Minibinder design against a Clostridioides mangenotii ferritin-like protein

The target is a ferritin-like domain-containing protein from Clostridioides mangenotii.

Target sequence: MYEEVYRNPIEQQNTINMIGESIISKEKHLQFFQWLIDHVMISELSPIPSLSLSQAKQVITLLEYIRDEELKHLVLLQNIYYRVTGSYSPLYEGVFYPPDNLVAGLENALMENLESVKKYRLIMNGLSSSSDRDTISSIISDELNHINLYNSLLTKFSNIDQITK

Starting binder: MSKKEKELEDEFEELAKLVKKSIKSGDFSRLERFLEKVYPKLTSSEDDDDPNAARFLYLIRFMLKILRRRRRRRRRR

Structure prediction before any mutation:
Amino acid sequence: MYEEVYRNPIEQQNTINMIGESIISKEKHLQFFQWLIDHVMISELSPIPSLSLSQAKQVITLLEYIRDEELKHLVLLQNIYYRVTGSYSPLYEGVFYPPDNLVAGLENALMENLESVKKYRLIMNGLSSSSDRDTISSIISDELNHINLYNSLLTKFSNIDQITK
Amino acid sequence: MSKKEKELEDEFEELAKLVKKSIKSGDFSRLERFLEKVYPKLTSSEDDDDPNAARFLYLIRFMLKILRRRRRRRRRR
Repeated sequence: MYEEVYRNPIEQQNTINMIGESIISKEKHLQFFQWLIDHVMISELSPIPSLSLSQAKQVITLLEYIRDEELKHLVLLQNIYYRVTGSYSPLYEGVFYPPDNLVAGLENALMENLESVKKYRLIMNGLSSSSDRDTISSIISDELNHINLYNSLLTKFSNIDQITK
Repeated sequence: MSKKEKELEDEFEELAKLVKKSIKSGDFSRLERFLEKVYPKLTSSEDDDDPNAARFLYLIRFMLKILRRRRRRRRRR
């Protein structure tokens, strides 16, 4: 049995790189969702003078749920990164630039969510710890559950944008 | 593993546990207090040229900004 662990150094480094990329992606998504939460009610950035208080609360509730889950994922991924490398991954230190278009920003986040599922499956295959693989599996489940939340947000923002034109 | 490295690892494991509990309960107050307790410990140890402590410190600052905004929003009822 080769379980004591035959590890191709290139395969191990590829897994480490993908975890580090995922950590940065989670940080960028957190900055995006926090910016959106802060700005959905501000009239000069929101196309929605007609948005009801009830609709705004619904949108903020969905955004906060996703943001809180992204925060959980960031911490969990850093924990795995440390166990594999002996170090924590550096955080993204770049400047956050808000998207030119809120709907396009949400569409990009949804696409990154779907692409990340593929990356997490590859990360799972590169991890030797069953506990770490279970953690990545839980992140995948969360990402898949978020698809309906992203689509709900996109519908709300698309209807809002049409009203203000 | 040094005593400082073990302490940092233990703090991060507790962080991971608290994050999961906070999501499940919807109550982030214990997590926020934990981060506020750990933060000054890391600012003094960062002087020892420890990149892991510096990276954990950045994570704590990032999380505290989010959690404090979360708490302020919930207090507006």

Nothing here has been measured in the lab: every structure and every outcome is a computational prediction.

The first mutant, E9M+R70Y, is predicted to bind much worse than its parent, the starting binder. In helix 1, M9 rests against the target's Y82 just as E9 does. In helix 3, the parent's R70 forms a salt bridge with target D68, despite lying near the positive R67. Y70 hydrogen-bonds to D68 and lies against E64 and R67, but offers no charge. The binder's F28, L59 and F62 also lose contacts. Giving up the salt bridge may be costly, though the two changes cannot be separated.

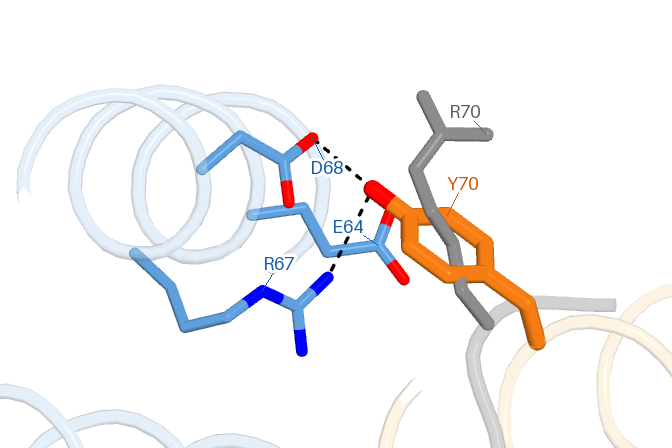
R70Y beside target E64, R67 and D68, with the old side chain in gray, the new one in orange and target residues in blue. Throughout, dashed lines are the polar contacts of just the one model drawn; the text follows the consensus of the predictions, so the two can differ.

F12N+I66E is far less likely to bind than the parent, by the model, which cannot place it on the target with confidence. The parent's F12, in helix 1, nestles among target V75, Q78, N79 and Y88, while I66 in helix 3 leans on target R67. Both changes swap a hydrophobic side chain for a polar one, which probably removes useful packing. Either or both could be responsible.

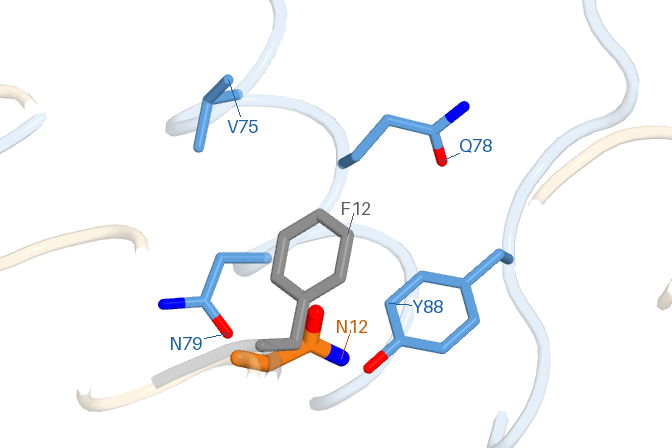
F12N, with the mutant overlaid on the parent's pose, near target V75, Q78, N79 and Y88.

With F12I+R55M, predicted affinity is much lower, and again no reliable complex emerges. Isoleucine keeps position 12 hydrophobic but lacks the reach and flat face of a ring. The parent's R55, in helix 3, hydrogen-bonds to the backbone of target Y88 and lies along Y88 and P90 in a loop. A methionine side chain cannot donate such a bond. The pair may therefore weaken the hold on Y88 from two sides.

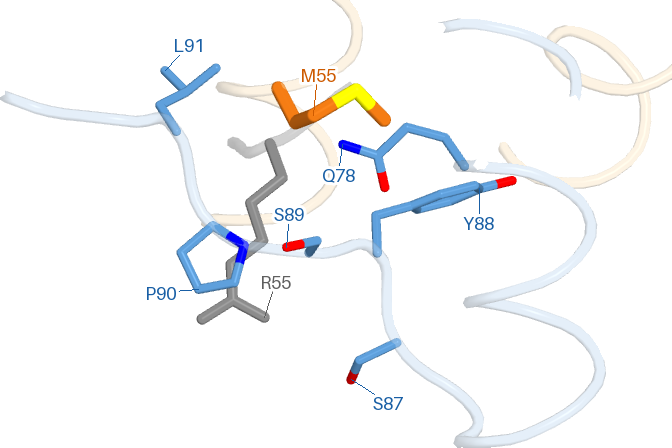
R55M with target Q78, S87, Y88, S89, P90 and L91.

F12Y+E13D is predicted to bind much worse than the parent. Y12 still meets target V75, Q78 and Y88, but not N79. Next door, E13 forms a salt bridge with target R83, whereas the shorter D13 loses it and only grazes N79. In helix 3, the binder's F62 and R69 shed contacts too. Keeping a ring and a negative charge is not enough here, perhaps because exact size and reach matter.

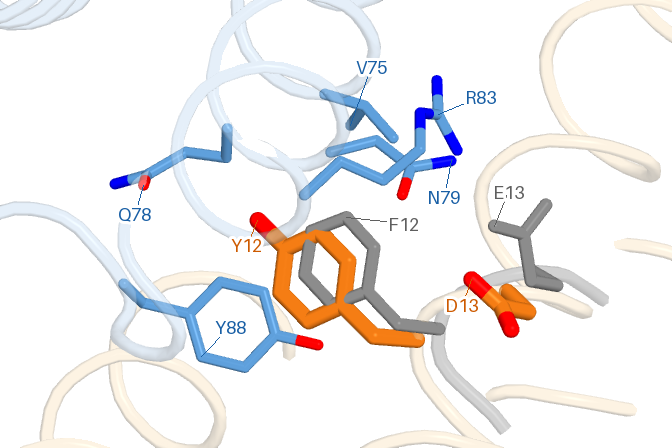
F12Y+E13D among target V75, Q78, N79, R83 and Y88.

By the model, F12N+N52D is much less likely to bind, and its position on the target is uncertain. The parent's N52, in helix 3, hydrogen-bonds to the backbone of target G86 and Y88 and sits against S87 and Y88. Aspartate has a similar shape, but adds a charge and lacks the amide's hydrogen-bond donor. That could disturb the loop contact, although the missing F12 ring might account for the result by itself.

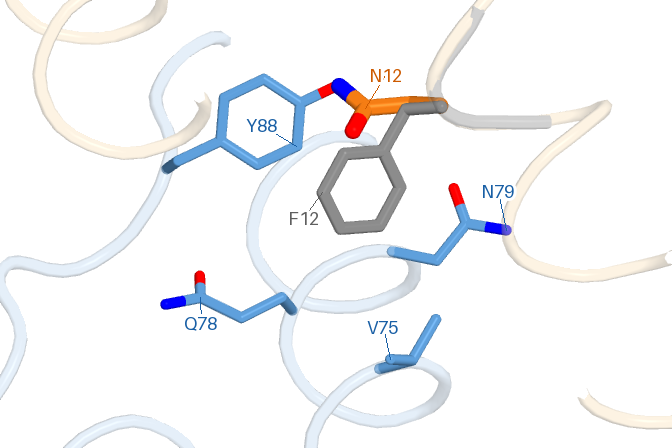
F12N, with the mutant superposed on the parent's pose, beside target V75, Q78, N79 and Y88.

Predicted affinity is lower for V19T than for the parent. V19, in helix 1, touches target K72 and V75, while T19 keeps only K72. Threonine is nearly the same shape as valine, with a hydroxyl in place of a methyl, so the result suggests that the surface around target V75 prefers a fully nonpolar partner.

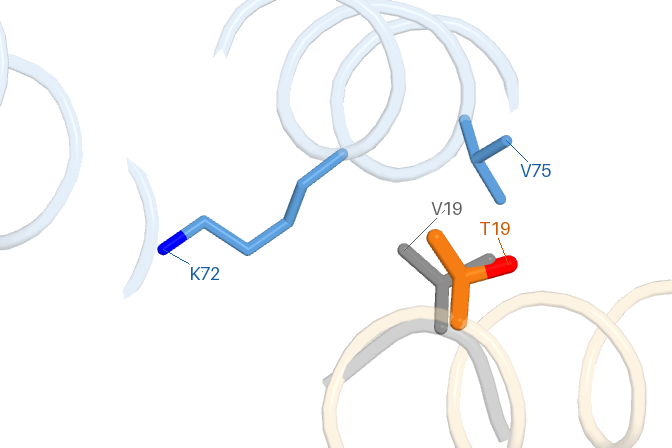
V19T next to target K72 and V75.

M63Y is predicted to bind much worse. Both the methionine and the tyrosine at this helix 3 position contact target L71 and V75, but their surroundings differ. The neighboring binder residue F62 leaves target E27 and Q31 and picks up L71, and the binder's N52 loses target S87. A rigid, bulky ring probably displaces its neighbors where flexible methionine can mold itself to the surface.

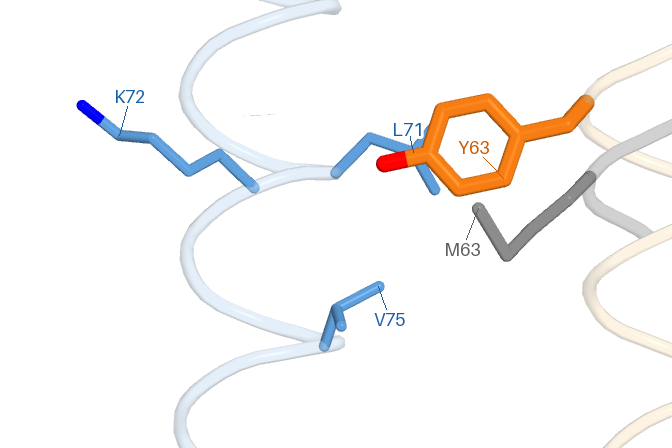
M63Y against target L71, K72 and V75.

For I23W+Y58V, predicted affinity falls far below the parent's. I23, in helix 1, sits on target D68 and K72. W23 keeps both, reaches L71 and hydrogen-bonds to the D68 backbone. In helix 3, V58 still touches target L91, as Y58 does. The binder's A16 gains target N79, but F12 loses V75, F28 loses D68 and F62 loses Q31. The large indole may be pushing the binder out of position, though this mutant does not separate it from the smaller residue at 58.

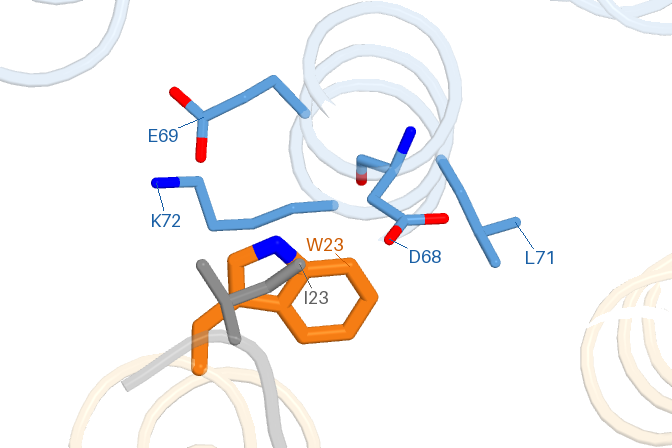
I23W with target D68, E69, L71 and K72.

E9D+F12I is less likely to bind than the parent, by the model. D9 stays against target Y82 and adds a hydrogen bond to it. I12 retains target N79 and Y88 but misses V75 and Q78, which the phenylalanine reaches. The binder's F56 now meets target Y88, and its R73 loses a salt bridge to target D38. Thinner packing at position 12 is a plausible cause. The drop is milder than for F12I+R55M, hinting that R55M does harm of its own or that E9D compensates.

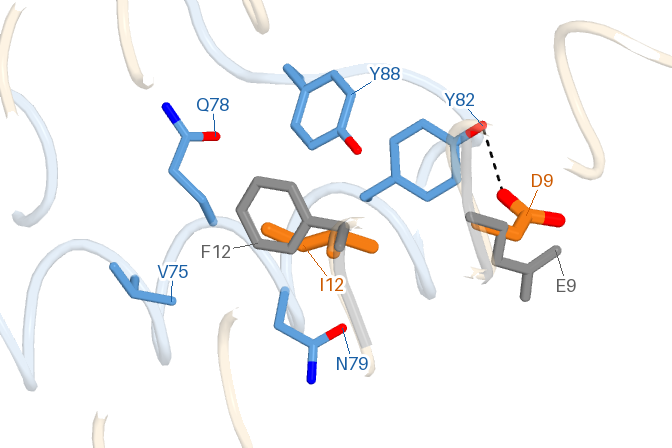
E9D+F12I near target V75, Q78, N79, Y82 and Y88.

K20Y is predicted to bind far worse than the parent. K20, in helix 1, lies across target K72 and L76, as lysine's long carbon chain allows. Y20 only brushes K72 and loses L76. In helix 3, the binder's F62 loses target E27 and L74, and M63 loses V75. The ring seems a poor substitute for a slender, flexible side chain.

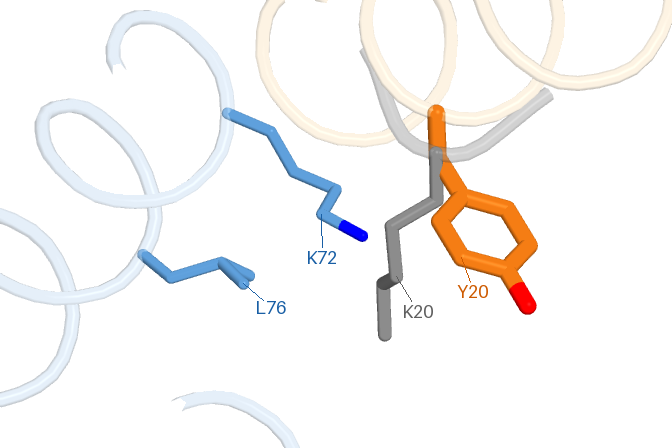
K20Y beside target K72 and L76.

With K20L, predicted affinity is also much lower. L20 keeps target K72 and L76, so the local contacts do not explain the drop. The losses lie elsewhere: the binder's L15, F28 and N52 part from target V75, D68 and S87, respectively. Taken with K20Y, this suggests that lysine's flexibility or charge matters, and that hydrophobic contact alone does not replace it.

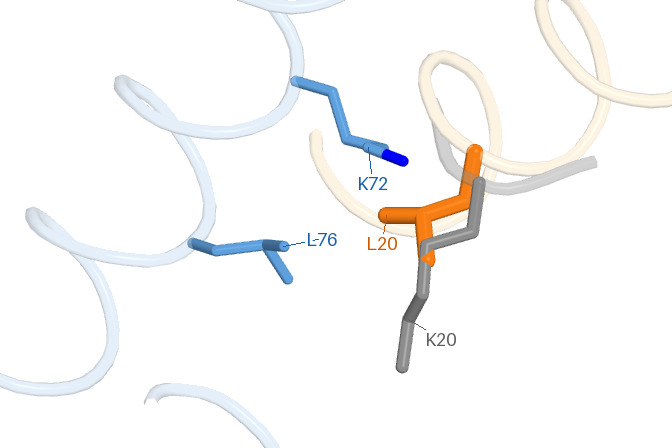
K20L beside target K72 and L76.

The model makes F62H much less likely to bind. F62, in helix 3, fits among target E27, L30, Q31 and L74, whereas H62 makes only a glancing contact with L30. The binder's R73 also loses its salt bridge to target D38 while gaining I60, and N52 loses target S87. Histidine is smaller and more polar, and probably cannot cover the two leucines as phenylalanine does.

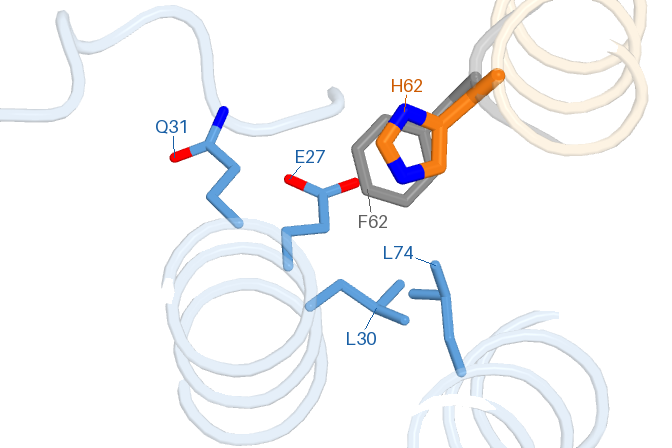
F62H among target E27, L30, Q31 and L74.

I66L is predicted to bind worse than the parent. I66 leans on target R67, but L66 touches Q34 instead. The binder's R73 gains target I60, while F62 loses E27 and L74 and M63 loses V75. Since leucine and isoleucine differ only in branching, shape is the likely issue, with a small local shift unsettling the hydrophobic residues a turn away.

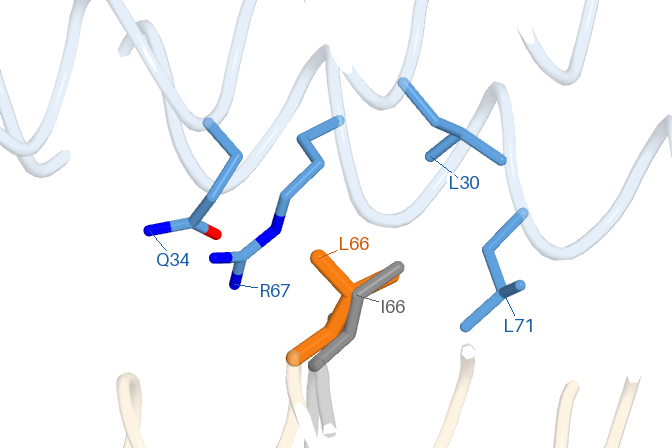
I66L with target L30, Q34, R67 and L71.

I23W alone gives much lower predicted affinity than the parent. As in the double mutant, W23 adds contact with target L71 and a hydrogen bond to the D68 backbone, while the binder's F12 loses target V75 and F28 loses D68. Here F62 loses target E27 as well. The tryptophan is thus enough for a large drop without Y58V, probably because its bulk disrupts more packing than it adds.

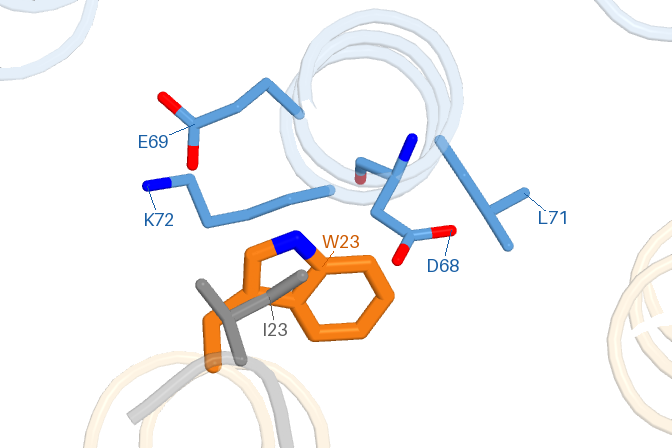
I23W, as a single change, with target D68, E69, L71 and K72.

R69K+R77Q is predicted to bind better than the parent, and it becomes the new parent. In helix 3, K69 keeps the arginine's contact with target Q34 and its salt bridge to D38. Position 77, at the binder's C-terminal end, has no lasting contact with the target as either residue. The contacts therefore do not explain the gain, and neither change can be credited alone. Trimming the arginine-rich tail might ease repulsion within the binder.

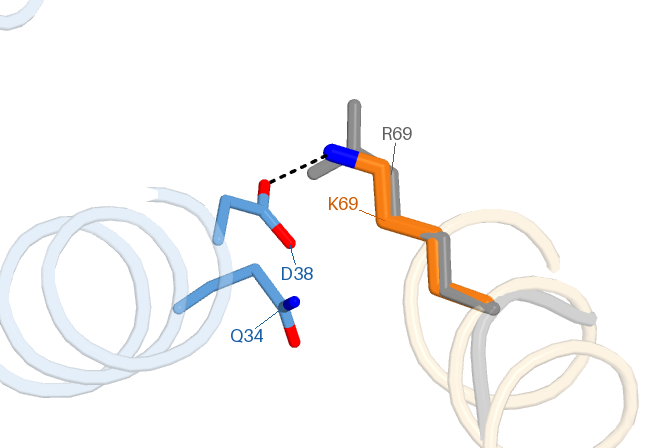
R69K next to target Q34 and D38.

Adding I23V to R69K+R77Q raises predicted affinity above that parent's, and the change is kept. V23 touches target D68 and K72 just as isoleucine does, with one carbon fewer. The unchanged contacts offer no direct explanation, but alongside I23W the result suggests that space is tight here and that a compact side chain lets the binder settle more comfortably.

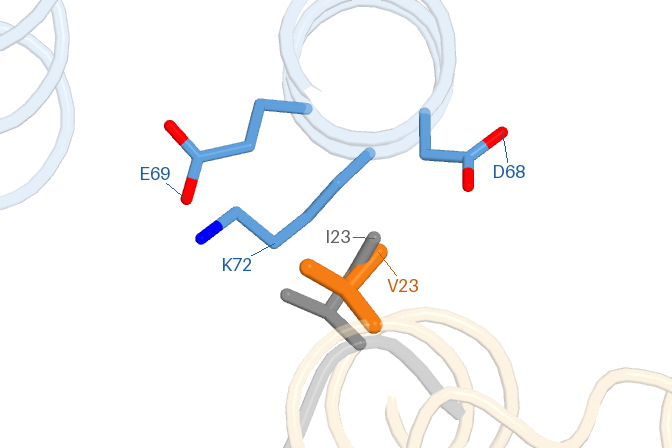
I23V beside target D68, E69 and K72.

The best design overall is I23V+R69K+R77Q, which is predicted to bind better than the starting binder and has a confidently modelled interface.

Final binder: MSKKEKELEDEFEELAKLVKKSVKSGDFSRLERFLEKVYPKLTSSEDDDDPNAARFLYLIRFMLKILRKRRRRRRRQ

In this complex, the binder's Y58 hydrogen-bonds to target E27 and the Y92 backbone, its E13 hydrogen-bonds to target N79, and its I66 also reaches target L30. Binder R73 keeps its salt bridge to target E64 but no longer pairs with D38. None of these shifts can be assigned to a particular change.

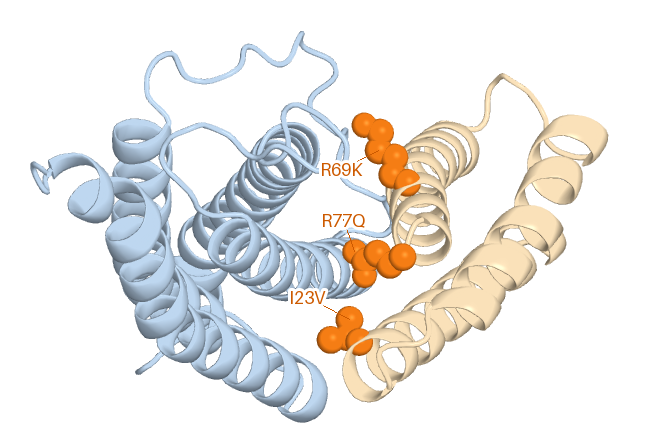
The whole final complex, with the target in pale blue, the binder in pale orange and the side chains that differ from the start as orange spheres.

For this target, the predictions favor closely fitted nonpolar side chains on binder helices 1 and 3. Single changes support phenylalanine at 62 against target L30 and L74, methionine at 63 against L71 and V75, isoleucine at 66 by R67, and valine at both 19 and 23 around K72. They also support lysine at 20, across target K72 and L76. Phenylalanine at 12, between target V75 and Y88, appears important as well, although it is only ever changed in pairs.

Around this core, the favored design uses N52 and R55 to hydrogen-bond to the backbone of the target's loop around Y88. It pairs E13 with target R83, and sets the positive K69, R70 and R73 against target D38, D68 and E64. The evidence for these polar positions comes from paired changes or from the modelled contacts alone. The predictions argue against large rings at 20, 23 and 63, leucine at 20 or 66, and polar replacements at 19 and 62. They also warn against judging a change by its own new contacts, which can come at the expense of packing elsewhere on the interface.